Substitutions in a minibinder against a Pseudomonas ABM domain-containing protein

The starting design was a 75-residue minibinder that sat with its first strand and its helix against an ABM domain-containing protein from Pseudomonas. All structures and binding outcomes here came from computation, not experiment.

Target: MSSTASNSIRIRAAQGRADELGEHLNQLLATLRQAPGCLGYELRRDHLDPQRWSVHGQWRSAAEMQAHFNLPAAQGFIDLLARRLACALDFDH

Starting design: NRHEFLIEIKVFNSNGERARVRVTAYVRIGKNPVLTFRYEGEVPSKEELIDRKAQEFLDKIAKPIMKIFVEVIGN

Folding the sequences together gives this model.
Amino acid sequence: MSSTASNSIRIRAAQGRADELGEHLNQLLATLRQAPGCLGYELRRDHLDPQRWSVHGQWRSAAEMQAHFNLPAAQGFIDLLARRLACALDFDH
Amino acid sequence: NRHEFLIEIKVFNSNGERARVRVTAYVRIGKNPVLTFRYEGEVPSKEELIDRKAQEFLDKIAKPIMKIFVEVIGN
């Protein structure tokens, strides 16, 4: 396990849509967890700001994580902005 | 060194006759200063038109930003 990789994404819900955003994130992550090399995705809601969700992914390798974000699955996060379920996405590495 | 890729949508003056839609990406790669990419425009204050303008700007900004992100996480 010494060569695993991780990614973090913070998502701010559009006003009044934080619960709905969480439902859509759960659906998206169910699909994304099936990607090759994915060891898991966790979804958490911020305790201090309930308008904020965070997603944390664990990967067998950085290469498999990189390949994942080259696929349409990464577009799923961008679609949250396009549908105005979210108003901000913050990708950390 | 941490990398940060932030994309946000802001809508201004939506209670008036015309709304301003702004889509911004803020990008920091390692210790480099933050880079900003921005598209902004006005539409009549109708939800359908605001959504369409936001989608237009996202289409222009999201693809190049995700390409940079993918390259950063792979190296």

The binder's Phe5, Ile7 and Ile9 made backbone hydrogen bonds with a target strand, at Phe91, Leu89 and Cys87 respectively. Along the binder's helix, Leu58, Ala62, Met66, Phe69, Val70 and Ile73 covered a largely hydrophobic surface that included target Phe69, Ile78, Leu81 and Phe91. Binder Glu47 and Asp51 formed salt bridges with target Arg84.

Each variant was made from the best design so far, initially the start. Substitutions were carried forward only where stated.

1. By the model's reckoning, leucine in place of Ile73 gave about as good a binder as the start. The isoleucine had rested on target Met65, Gln66, Phe69 and His93, whereas the leucine met Leu81 and Ala82, suggesting a different placement of similar merit.

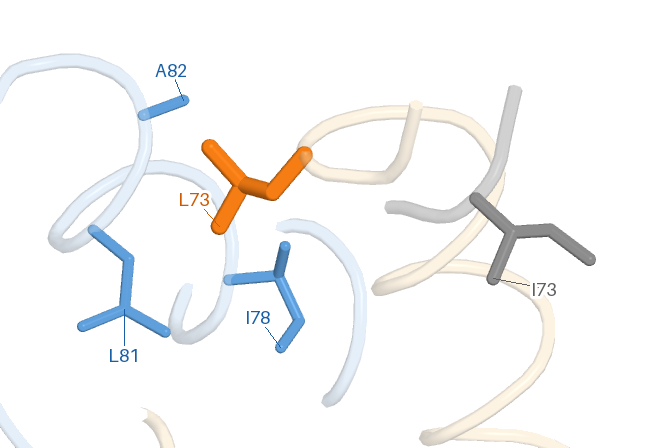
Leucine (orange) in place of Ile73 (gray, overlaid on the new pose), with target Ile78, Leu81 and Ala82 in blue. These views use one predicted model apiece and draw its polar contacts as dashes; a bond that most other predictions lack is treated as absent in the text.

2. Leucine in place of His3 yielded a binder predicted to grip the target less firmly. Both residues only grazed target Phe91, Asp92 and His93 from the first strand. Neighboring binder Glu4 lost its packing against target Asp90, which may have contributed.

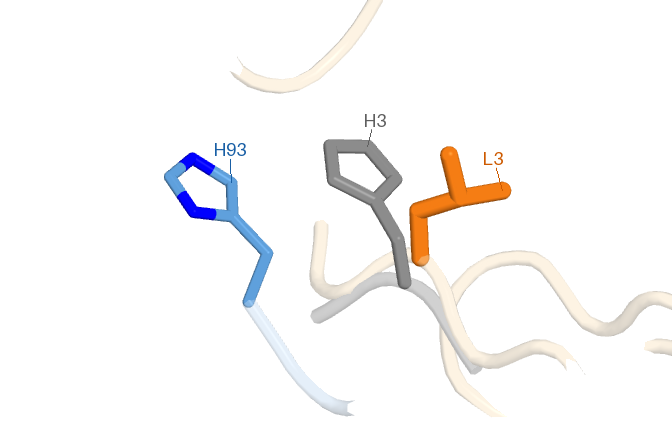
Leucine in place of His3, with target His93.

3. Against the best design so far, aspartate in place of Glu71 likely lost on computed binding. The shorter helix side chain gave up a faint contact with target Gln66. Binder Ala62, Met66 and Val70 also lost hydrophobic contacts, so the helix may have been less well seated.

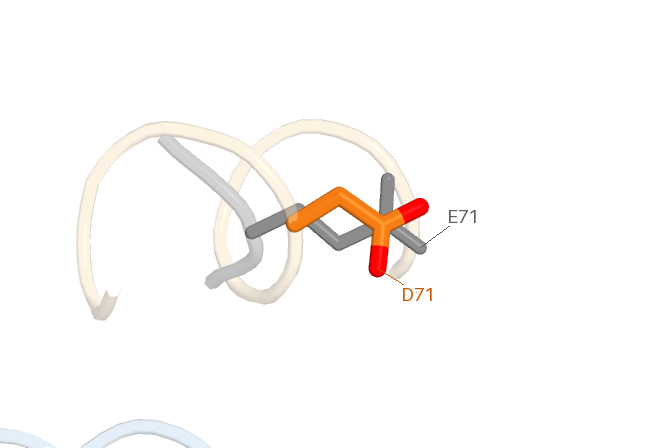
Aspartate in place of Glu71, with the old binder overlaid on the new pose.

4. Aspartate in place of Glu8 and tyrosine in place of Leu58 greatly destabilized the modelled complex. The strand glutamate had touched target Ala88, and the helix leucine Leu81 and Ala82. The variant could not be placed reliably, leaving no contacts to explain the loss or assign it to either substitution.

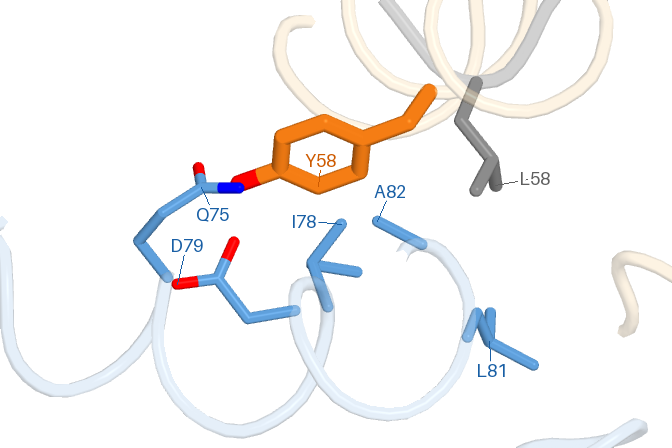
Tyrosine in place of Leu58, overlaid on the earlier pose, with target Gln75, Ile78, Asp79, Leu81 and Ala82.

5. With serine in place of Arg2, predicted binding held roughly steady. The strand arginine had paired with target Asp92 but lay near the positive Arg10. Serine made no lasting contact, and the binder sat differently. Losing an attraction and a repulsion together may have balanced out.

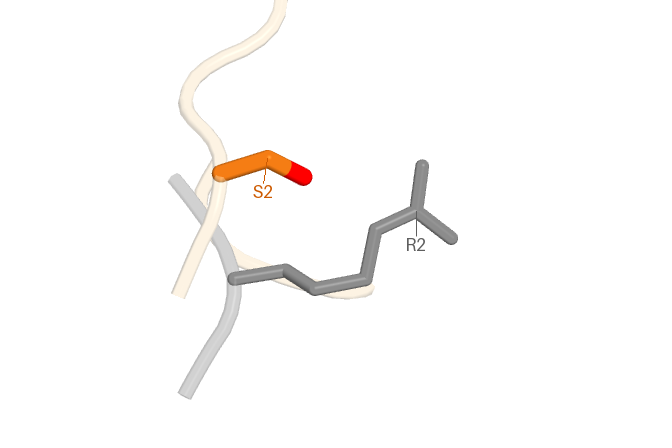
Serine in place of Arg2, with the old binder overlaid on the new pose.

6. Predicted affinity decreased with serine in place of Ile50. The isoleucine had only brushed target Arg84, and the serine had no stable partner in an altered binding arrangement. So small a contact does not readily explain the decline.

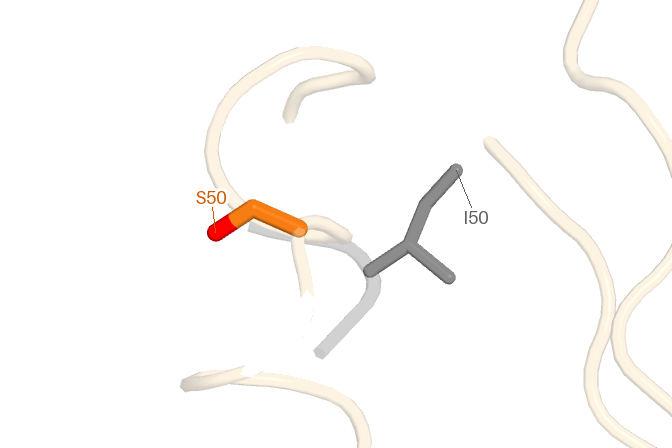
Serine in place of Ile50, with the old binder overlaid on the new pose.

7. Leucine in place of Ile9 and arginine in place of Met66 made a stronger binder, by the model's reckoning. Met66 had lain against target Ala74, Ile78 and Phe91. Arg66 lay along Gln75 and Ile78 and formed a salt bridge with Asp79, a plausible fit for a long aliphatic chain with a charged tip. Position 9 gave up target Leu81 and Cys87 and only skimmed Arg84. The binder shifted, and its His3 replaced Phe5 as the backbone partner of target Phe91. Both substitutions were carried forward, their separate effects unknown.

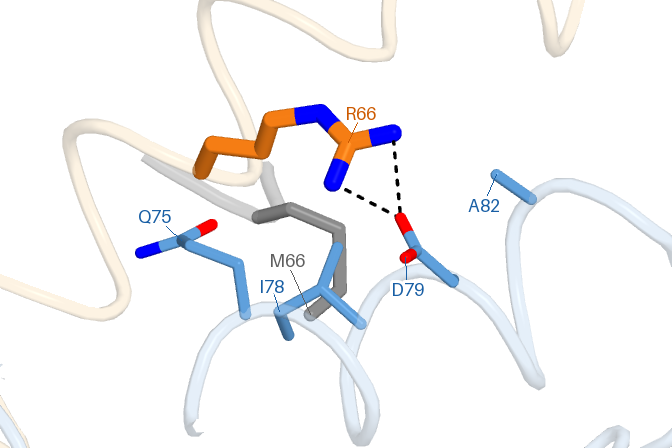
Arginine in place of Met66, with the old binder overlaid and target Gln75, Ile78, Asp79 and Ala82 drawn.

8. Asparagine in place of Arg2, serine in place of His3 and valine in place of Arg66 yielded a binder expected to grip far less firmly. The binder lay differently, and none of the new residues held a contact. These positions lost salt bridges to target Asp90 and Asp79 and the backbone bond to Phe91, any of which could have mattered.

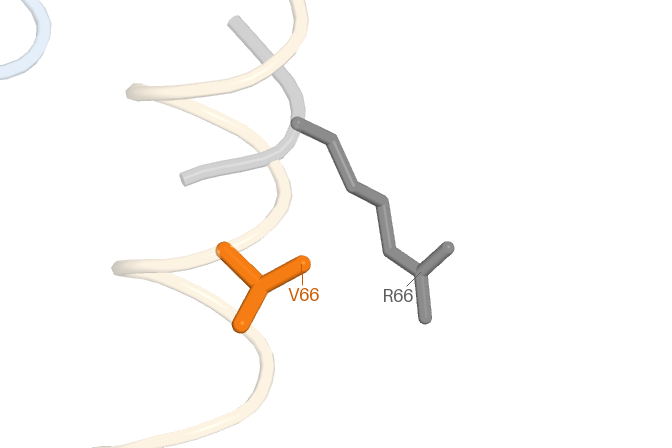
Valine in place of Arg66, with the old binder overlaid on the new pose.

9. Against the best design so far, leucine in place of His3 likely won on computed binding. It kept the backbone bond to target Phe91 and added packing against that residue. The same substitution had hurt in variant 2, so the shifted strand pairing probably gave leucine a hydrophobic partner it had lacked. Leu3 was kept.

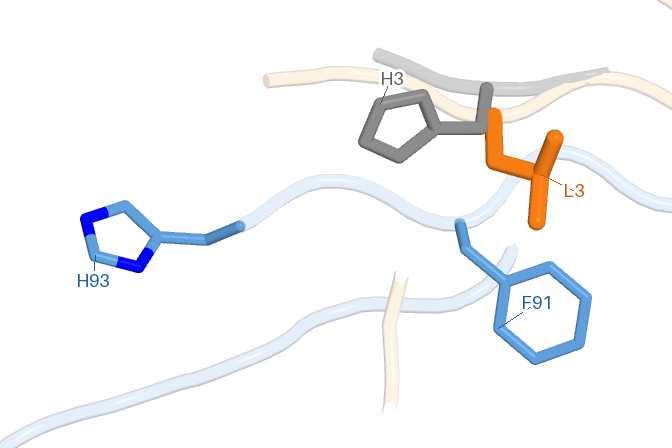
Leucine in place of His3, with target Phe91 and His93.

10. Histidine in place of Phe5 greatly destabilized the predicted complex. The phenylalanine had nestled among target Ile78, Leu81, Leu89 and Phe91, with a backbone bond to Leu89. Histidine held none of these, and the binder docked differently. A polar ring probably suited this hydrophobic patch poorly.

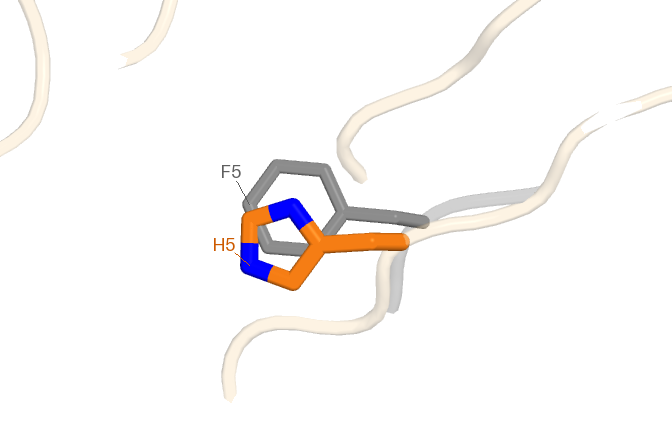
Histidine in place of Phe5, with the old binder overlaid on the new pose.

11. With isoleucine in place of Phe5, modelled binding stayed about level. Isoleucine retained only the packing on target Leu81 and the backbone bond to Leu89, while binder Asp51 and Leu58 gained contacts. Hydrophobic character seemed to matter more here than an aromatic ring.

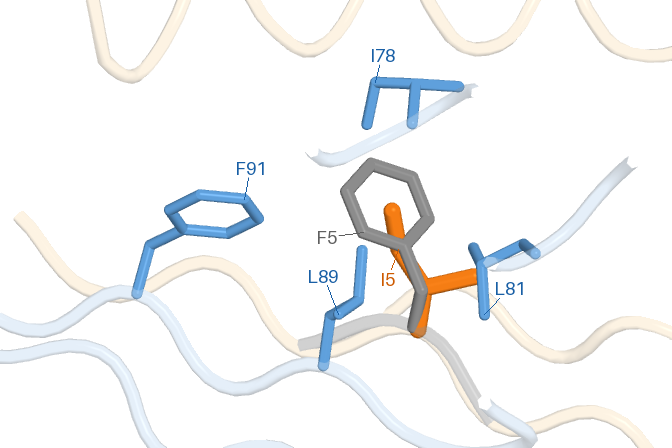
Isoleucine in place of Phe5, with target Ile78, Leu81, Leu89 and Phe91.

12. Computed affinity was roughly maintained with threonine in place of Glu4. The strand glutamate had pressed against the like-charged target Asp90, whereas threonine hydrogen-bonded to it. The contacts do not explain why this apparently better match brought no clear gain.

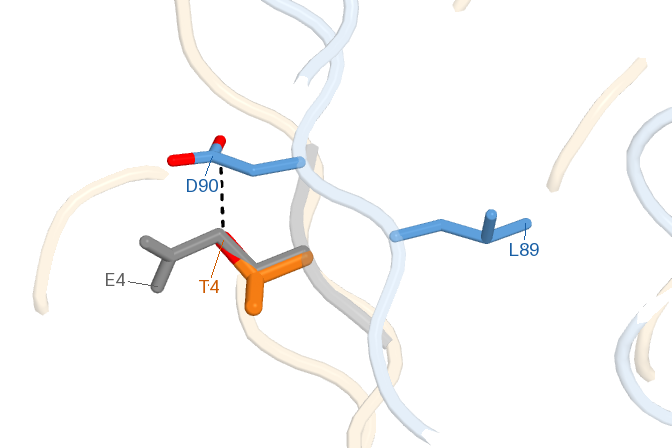
Threonine in place of Glu4, with target Leu89 and Asp90.

13. The model judged leucine in place of Ile73 to give a stronger binder. Near the end of the helix, leucine kept target Phe69 and Phe91 and also reached His93. Binder Phe69 gained target Phe77, although binder Leu3 lost its packing on Phe91. Unlike in variant 1, position 73 stayed on the same patch, where leucine's shape may have fitted better. Leu73 was kept.

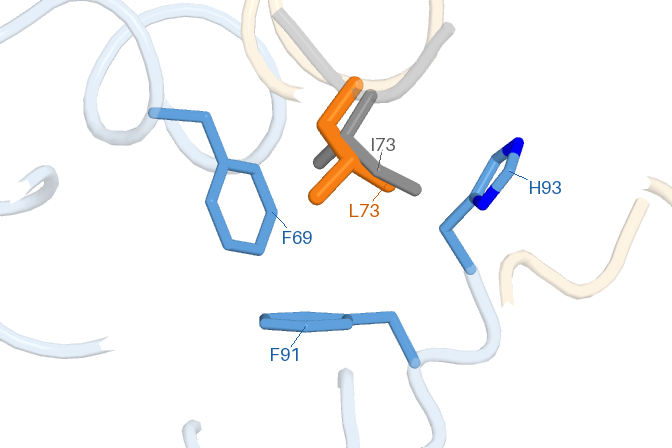
Leucine in place of Ile73, with target Phe69, Phe91 and His93.

14. Lysine in place of Asn1 yielded a binder predicted to grip about as firmly. Both terminal residues hydrogen-bonded to target His93 through backbone atoms, which may be why the side chain mattered little.

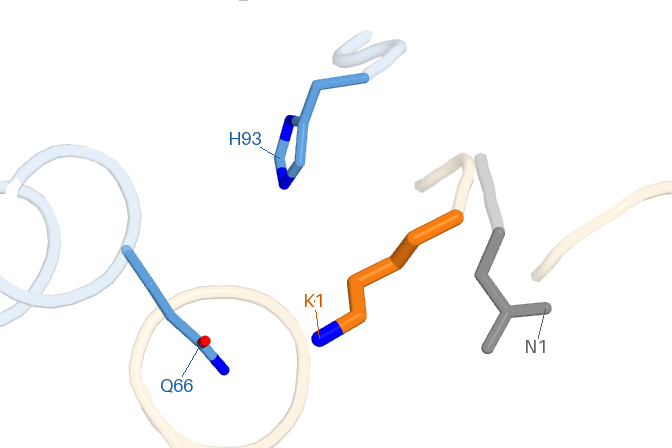
Lysine in place of Asn1, with target Gln66 and His93.

15. Isoleucines in place of Glu4 and Phe5, with leucine in place of Ala62, likely beat the best design so far on modelled binding. Ile4 touched target Asp90 without charge repulsion, and Ile5 kept Leu81 and the backbone bond to Leu89. Where alanine had made no lasting contact, Leu62 reached from the helix to target Ile78, Leu81 and Ala82. Binder Arg2 also left target Arg10 and Asp90 and bonded to the backbone of Phe91. Ile5 alone had been neutral, so Leu62 filling space beside it is a plausible explanation, though no variant isolated this. All three were kept.

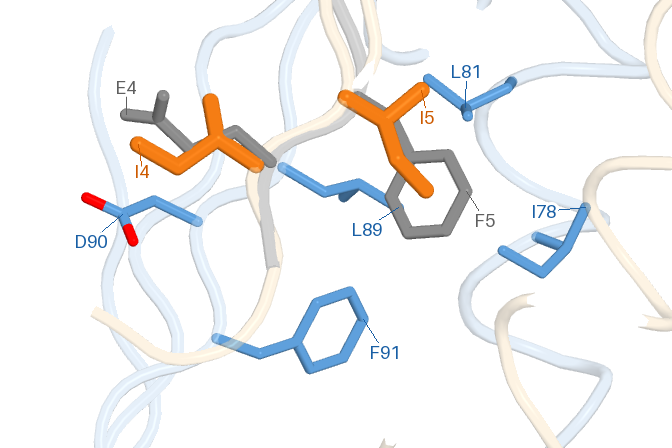
Isoleucines in place of Phe5 and Glu4, with target Ile78, Leu81, Leu89, Asp90 and Phe91.

16. Lysines in place of Arg38 and Tyr39, with glutamate in place of Asp51, left the complex's predicted stability essentially unchanged. Positions 38 and 39, on the third strand, engaged the target neither before nor after. Either acid at helix position 51 made the same salt bridge and hydrogen bond with target Arg84.

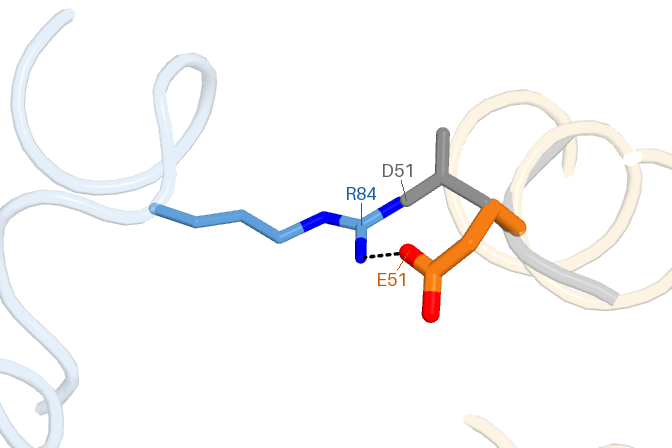
Glutamate in place of Asp51, with target Arg84.

17. Expected affinity decreased with phenylalanine in place of Ile7. The backbone bond to target Cys87 survived, but the side chain met Arg84 instead of Leu81, and binder Leu62 also lost Leu81. The larger ring may have disturbed this cluster more than new contacts farther along the helix could offset.

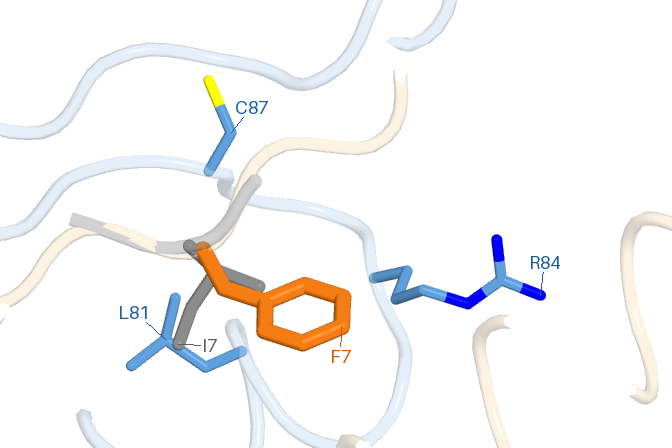
Phenylalanine in place of Ile7, with target Leu81, Arg84 and Cys87.

The best design overall was variant 15, predicted to bind far better than the start, with a confidently modelled interface. It carried Leu3, Ile4, Ile5, Leu9, Leu62, Arg66 and Leu73.

Final design: NRLIILIELKVFNSNGERARVRVTAYVRIGKNPVLTFRYEGEVPSKEELIDRKAQEFLDKILKPIRKIFVEVLGN

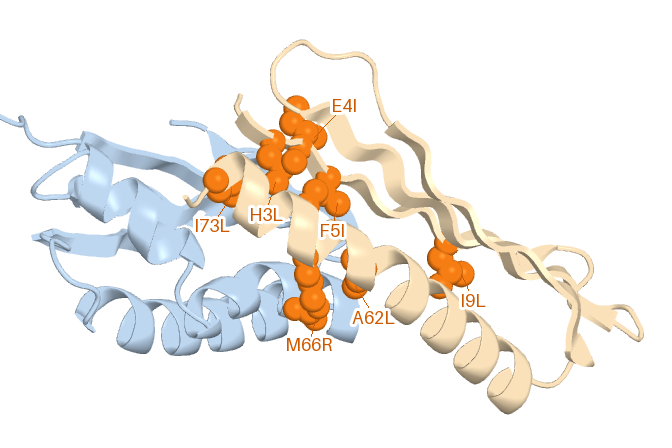
The final complex, with the target pale blue, the binder pale orange and side chains that differ from the start as orange spheres.

The predictions favor a binder strand that pairs through positions 3, 5 and 7 with target Phe91, Leu89 and Cys87. Hydrophobic side chains suit these positions: leucine at 3, isoleucine or phenylalanine at 5, and isoleucine at 7. On the binder's helix, they favor leucines at 58 and 62 over target Ile78, Leu81 and Ala82, with phenylalanine at 69 and leucine at 73 against target Phe69 and Phe91. Complementary charges border this surface, with arginine at 66 facing target Asp79 and either acid at 51 facing Arg84.

The predictions argue against histidine at 5, a bulky ring at 7, and stripping the contacts at 2, 3 and 66 together. Even peripheral changes at 50 and 71 set back the starting design. The preferences also depend on how the binder sits, since the leucines at 3 and 73 improved predicted binding only after the strand pairing had shifted.